# Fitting a minibinder to a glycosyltransferase-like domain

The surface this binder covers is a set of helices and adjoining loops, where greasy and aromatic side chains lie among positively charged arginines. It belongs to a glycosyltransferase subfamily 4-like N-terminal domain-containing protein from Hyphomicrobiales. The binder has 63 residues, with two helices joined by a loop. All structures and outcomes here come from computation, not experiment.

Target sequence: MTARAVLVIHLSSRENGNKVLKFIEDLREQGDSVTVLASSETTSMYADLAVTVWPDGAPRGVLRLLALVRRISWAQFAAIHDFDASRRTKAYRWFIRPSPPWYVSPFVRVSGGTAGSR

Starting binder: MTKEELFRLYQEVRWYAFELAFKKTNGGSFDDFDEDAFEKVAKYFAAIMKDYDKFYEKIKKLL

The predicted pose of the binder on its target:
Amino acid sequence: MTARAVLVIHLSSRENGNKVLKFIEDLREQGDSVTVLASSETTSMYADLAVTVWPDGAPRGVLRLLALVRRISWAQFAAIHDFDASRRTKAYRWFIRPSPPWYVSPFVRVSGGTAGSR
Amino acid sequence: MTKEELFRLYQEVRWYAFELAFKKTNGGSFDDFDEDAFEKVAKYFAAIMKDYDKFYEKIKKLL
């Protein structure tokens, strides 16, 4: 059984944190290898979970940003689930190569997103 | 050529495309972070990468 590597982006928005955690648990139950791109605001939520956490997902400065995008690109995730849905993560999407399937979660926004309901 | 070698070359092209996009939009300065400038760099980068992305996918299928 192969482990599918997925990235979950969770940089801000504590109102929906429990929903992001539930989503991650569902992915793990499906056998996915989950990495969380977190920030100083969200990294503590994952301290006790058996997931890989990348804690500097909102770096200051271009060089650290490029290092992050390179790291994501080299990991070659099968899918990216973006719970931040910001100008920042939109730019990440443009820089990441190869370009994996990218899903913007409706949990993060007040109104519906396009992914989910399956 | 192996898929790993192709992937490494692709990452070199990605870096080159970033350098071009950054110079076009920021004159080569790293002094300030600006969300508008960042988005502009990303758009130029994506435009530069358009044909290279297609080329990468074609070669990967042959390997």

Each trial modifies the best design so far and is compared with it. Changes always refer to the binder, and residues named with numbers of 60 or above belong to the target.

## 1. What does R14S do?

It brings a predicted gain and is kept. Arg14, in the first helix, lies against target Arg70 and Arg97, crowding like charges together. Serine still touches Arg97 but probably relieves the repulsion, and binder Trp15 now reaches Arg70.

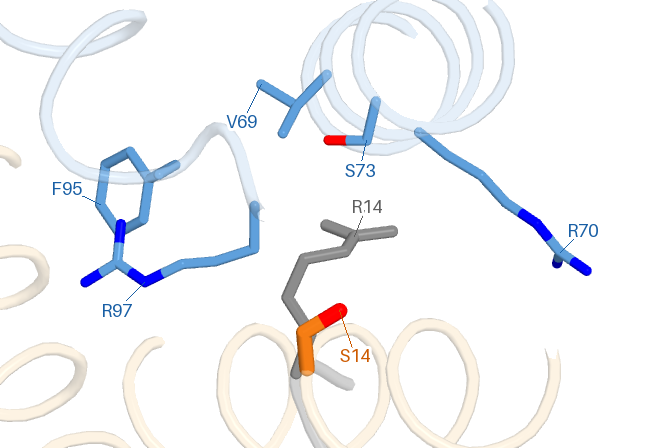
R14S near Arg70 and Arg97, with the old side chain gray, the new one orange and target residues blue, as in all close-ups. These views use one predicted model apiece and draw its polar contacts as dashes; some don't hold up in repeat predictions, and the text doesn't count them.

## 2. How does F33L/Y56W fare?

The pair gives a predicted loss and is dropped. Phe33, in the loop, rests on target Leu65 and Arg88, whereas leucine finds no lasting partner. Trp56, in the second helix, meets Pro98 as tyrosine does. The lost loop contacts are a plausible cause, though neither change is isolated.

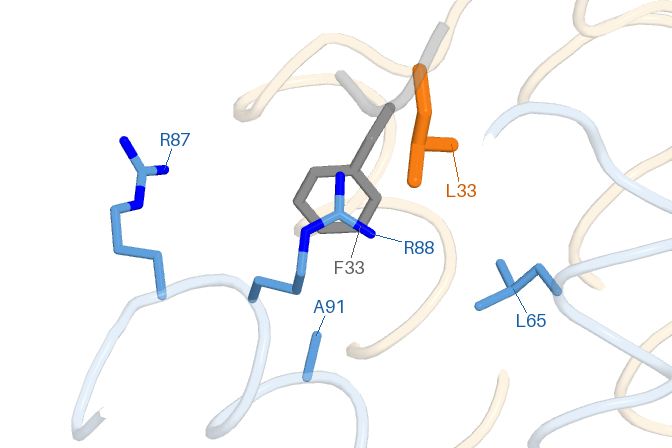
F33L beside target Leu65, Arg87, Arg88 and Ala91.

## 3. What follows from W15E?

The prediction is essentially unchanged, so tryptophan stays. Its ring covers target Leu66 and Arg70. Glutamate gives up Leu66 but forms a salt bridge with Arg70, apparently an even exchange of nonpolar contact for charge pairing.

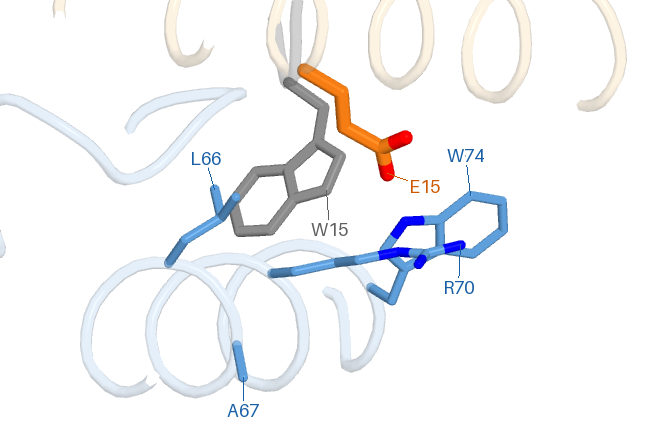
W15E with target Leu66, Ala67, Arg70 and Trp74.

## 4. What is the effect of R8K/F45N?

A predicted loss rules it out. Lys8, in the first helix, leans on target Trp74 just as arginine does. In the second helix, Phe45 lies against Phe95 and Arg97, while asparagine keeps Phe95 and hydrogen-bonds to Arg97. That bond may be poor compensation for a broad ring, but Lys8 could also contribute.

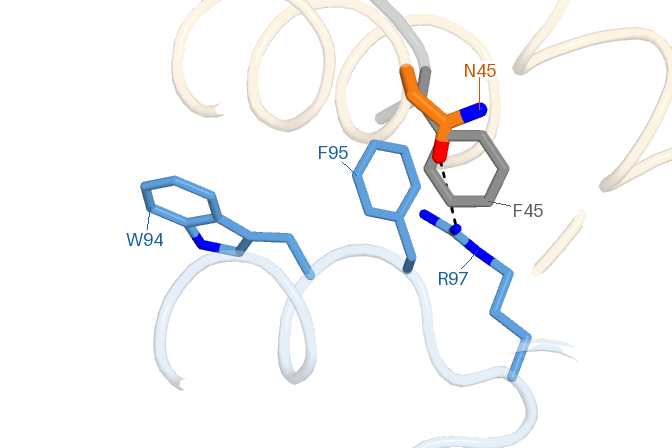
F45N next to target Trp94, Phe95 and Arg97.

## 5. How does Y10F/E35Y turn out?

The predicted loss is large, and the pair is discarded. Tyr10, in the first helix, normally contacts target Arg97 and Pro98, and Glu35, in the second, forms a salt bridge with Arg87. The changes remove a hydroxyl and a negative charge. The variant cannot be placed reliably on the target, so its contacts offer no explanation.

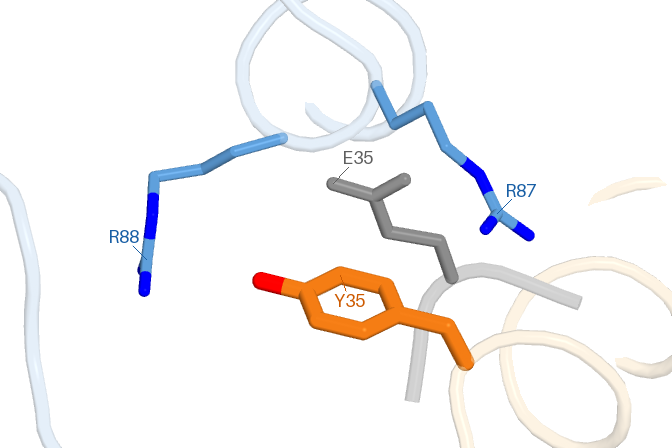
E35Y near target Arg87 and Arg88.

## 6. What happens with Y10L/D32W?

This too is set aside after a large predicted loss, with no trustworthy model of the complex. Leucine removes the ring that meets target Arg97 and Pro98, while tryptophan replaces a loop aspartate that grazes Arg60. Both variants lacking Tyr10 fare badly, which suggests it matters, but each carries a second change.

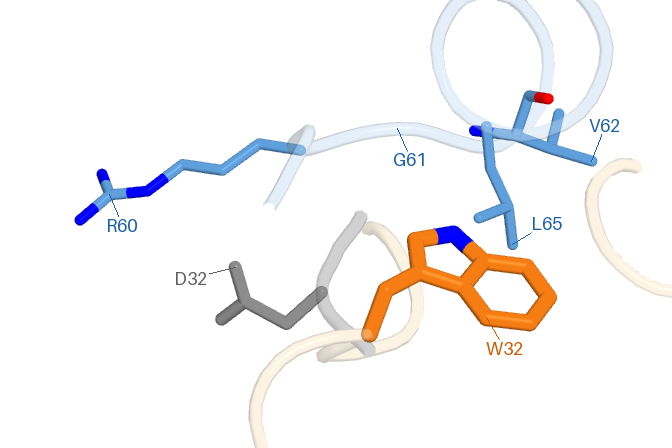
D32W beside target Arg60, Gly61, Val62 and Leu65.

## 7. What does Y56L do?

It produces a predicted loss, so tyrosine remains. Leucine loses steady contact with target Pro98. Although binder Phe38 picks up Trp94, the salt bridges from Asp36 to Arg87 and Asp53 to Arg97 disappear. The cost may lie in this wider disturbance.

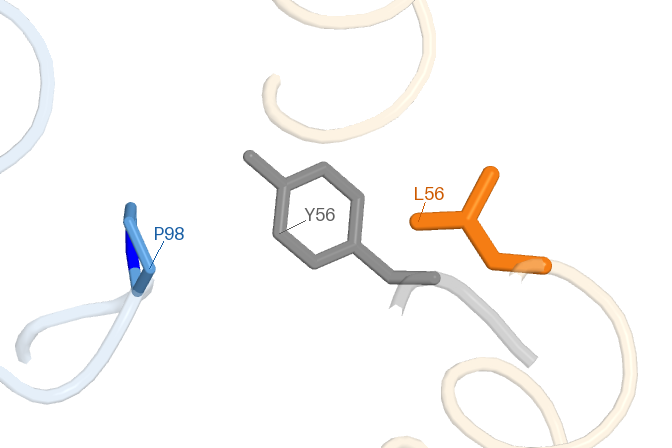
Y56L and target Pro98.

## 8. Does F22W make a difference?

The predicted result is about level, and the change is not kept. Either ring at this first-helix position sits on target Val62. Elsewhere, contacts with Val62, Tyr92 and Trp94 appear while others with Arg88 and Trp94 vanish. The extra bulk seems to be tolerated without benefit.

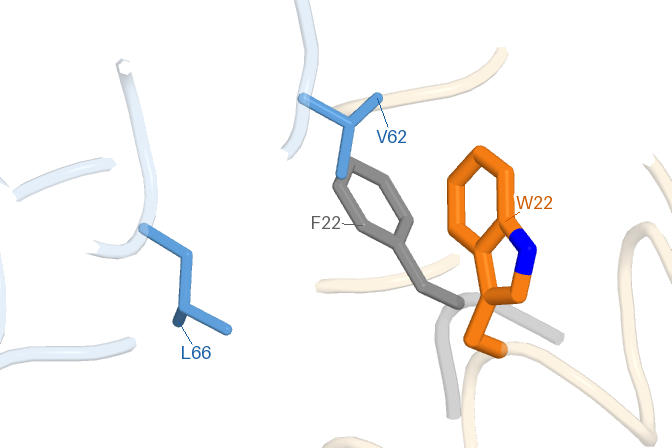
F22W near target Val62 and Leu66.

## 9. What comes of F38L/A46P?

A large predicted gain makes this the best design so far. Both positions lie in the second helix. Leu38 retains phenylalanine's contacts with target Ala91 and Phe95 but trades Leu65 for Arg88. Ala46 only brushes Arg97, whereas proline meets Trp94 and Ala115.

Binder Glu19, Phe22 and Phe33 also gain contacts with Leu66, Leu65 and Gly61, respectively, while Glu39 leaves Trp94. A smaller side chain and a rigid ring may let the binder settle more snugly, but their shares cannot be separated.

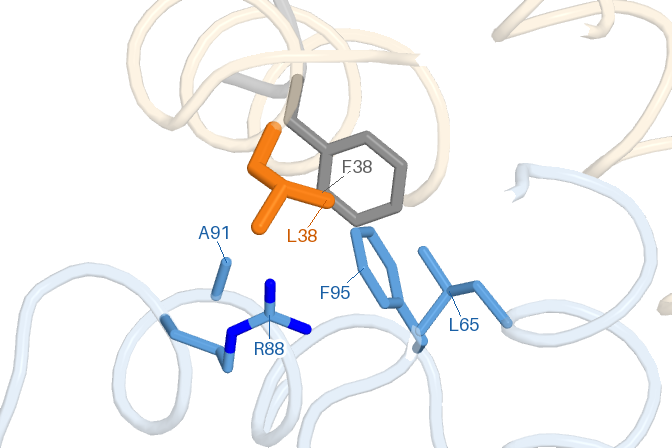
F38L among target Leu65, Arg88, Ala91 and Phe95.

## 10. How does S14H fare?

Serine stays, because histidine causes a large predicted loss. It still touches target Arg97 and adds a hydrogen bond to the Phe95 backbone. Elsewhere, the binder gains contacts with Val62 and Arg87 but loses Glu19's with Leu66. The contacts hardly explain so steep a drop. Since serine outperforms both arginine and histidine, space here is probably tight.

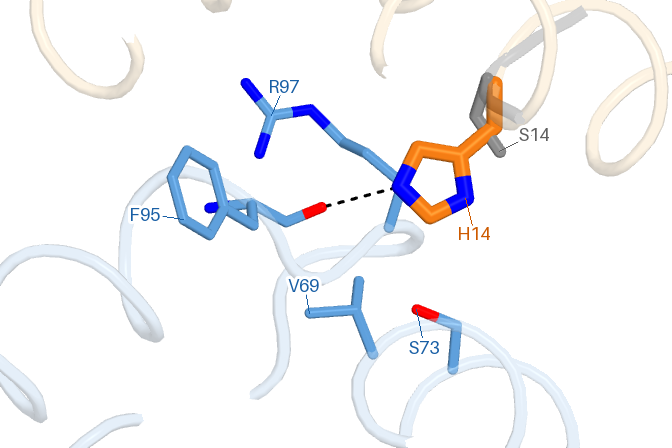
S14H with target Val69, Ser73, Phe95 and Arg97.

## 11. What is the result of F22L/F33I?

It is a predicted loss, and both phenylalanines are retained. Phe22 covers target Val62 and Leu65, while leucine scarcely reaches Val62. Phe33 spans Arg60, Gly61, Val62 and Leu65, of which isoleucine keeps only Val62. The smaller side chains seem to leave this patch underfilled.

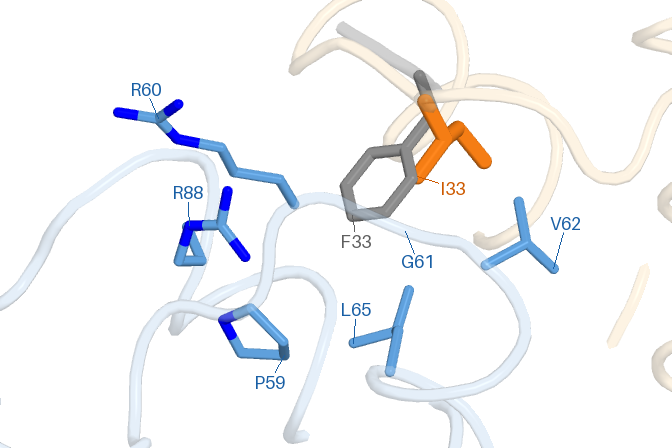
F33I near target Arg60, Gly61, Val62 and Leu65.

## 12. What does F30W/D53E do?

The pair leads to a large predicted loss and goes no further. In the loop, Phe30 touches target Val62 and Leu63, but tryptophan meets only Val62. In the second helix, Glu53 preserves aspartate's salt bridge to Arg97 without its close packing against Arg97 and Thr114. Binder Phe22 also loses Leu65. Similar chemistry in a larger shape may fit poorly at either site.

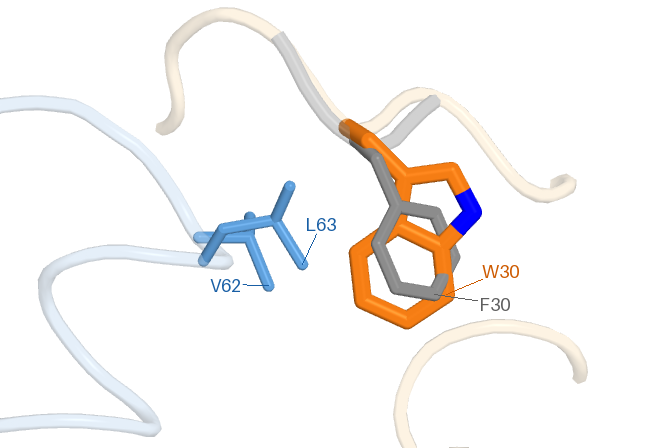
F30W beside target Val62 and Leu63.

## 13. How does W15E/V41A turn out?

The combination earns a predicted gain and is carried forward. Glu15 forms a salt bridge with target Arg70 and this time keeps the Leu66 contact. Ala41, in the second helix, touches Phe95 as valine does. Binder Phe18 gains Val62, Phe22 gains Phe95, and Asp31 makes a backbone hydrogen bond with Val62.

Trimming position 41 may allow a closer fit. W15E alone is neutral in trial 3, but that design lacks F38L/A46P, so the credit cannot simply go to alanine.

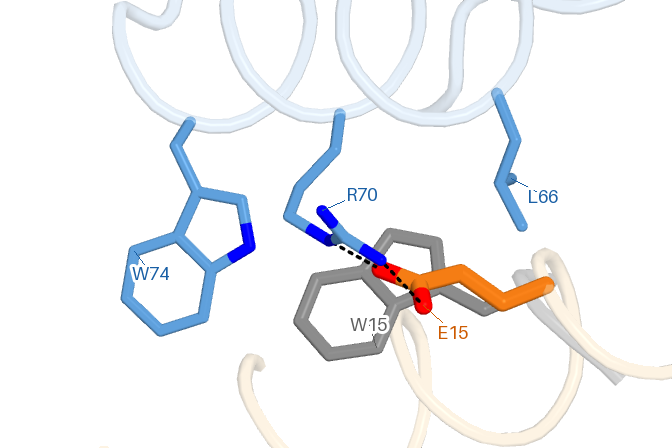
W15E with target Leu66, Arg70 and Trp74.

## 14. What follows from Q11H/E19F?

These first-helix changes yield a predicted loss and are dropped. Gln11 lies on target Trp74 and hydrogen-bonds to the Arg97 backbone. Histidine bonds to Trp74 instead and also touches Arg70. Phe19 adds Leu63 to glutamate's Leu66 contact, while binder Phe30 loses Leu63. The missing backbone bond or competition for Leu63 could be responsible.

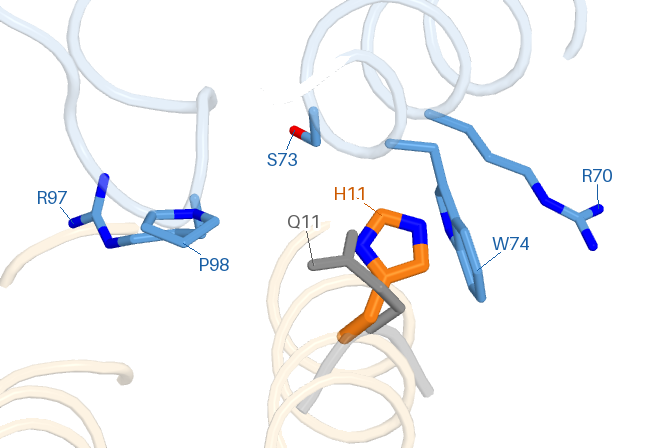
Q11H among target Arg70, Trp74, Arg97 and Pro98.

## 15. Does Y56H make a difference?

The prediction barely moves, and tyrosine is kept. Histidine, like leucine in trial 7, makes no stable contact with target Pro98, yet here no salt bridges are lost. The Pro98 contact alone is therefore unlikely to explain the leucine result.

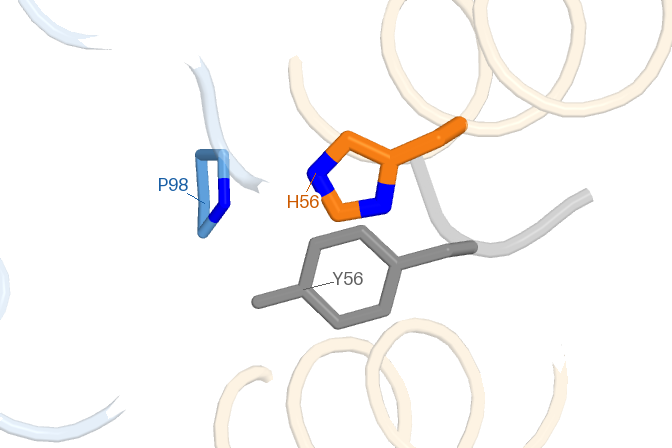
Y56H and target Pro98.

## 16. What happens with E15W/F45V?

The outcome is a predicted loss, so neither is adopted. Trp15 covers target Leu66, Ala67 and Arg70 but gives up the salt bridge, although binder Glu12 forms one with Arg70 instead. Val45 keeps only Phe95, losing Trp94 and Arg97. Binder Phe18 also shifts from Val62 and Leu65 to Val69, and Ser14 leaves Arg97. Both replacements of Phe45 accompany losses, hinting that its ring matters, though neither is tested alone.

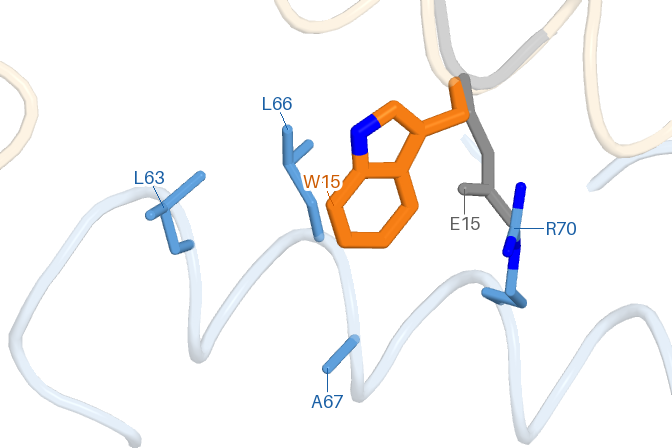
E15W near target Leu63, Leu66, Ala67 and Arg70.

## What does this target want from a binder?

The best design overall comes from trial 13 and carries R14S/W15E/F38L/V41A/A46P. It shows a large predicted gain over the start, with a confidently modelled interface.

Final binder: MTKEELFRLYQEVSEYAFELAFKKTNGGSFDDFDEDALEKAAKYFPAIMKDYDKFYEKIKKLL

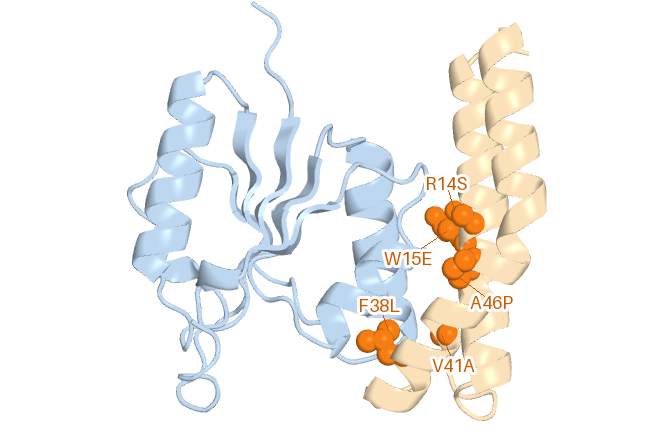
The final complex, with the target pale blue, the binder pale orange and side chains that differ from the start as orange spheres.

The predictions favor aromatic cover for the target's nonpolar patches. Binder Phe18, Phe22, Phe30 and Phe33 surround Val62 and its neighbors, while Phe45 spans Trp94, Phe95 and Arg97. Phe7, Tyr10 and Gln11 cover the region of Trp74, Arg97 and Pro98, with glutamine bonding to the backbone.

Compact side chains are favored between these rings. Serine at 14 has the clearest support, while Leu38, Ala41 and Pro46, near target Trp94 and Phe95, are supported only in combinations. Acids suit the target's arginines: Glu15 pairs with Arg70, Asp32 with Arg60, Asp53 with Arg97, and Glu35, Asp36 and Glu39 with Arg87.

The predictions argue against bulk or positive charge at binder position 14 and leucine at 56. Less certainly, because the evidence comes from paired changes, they discourage replacing Tyr10 or Gln11, shrinking the rings at 22, 33 and 45, and enlarging residues 30 and 53.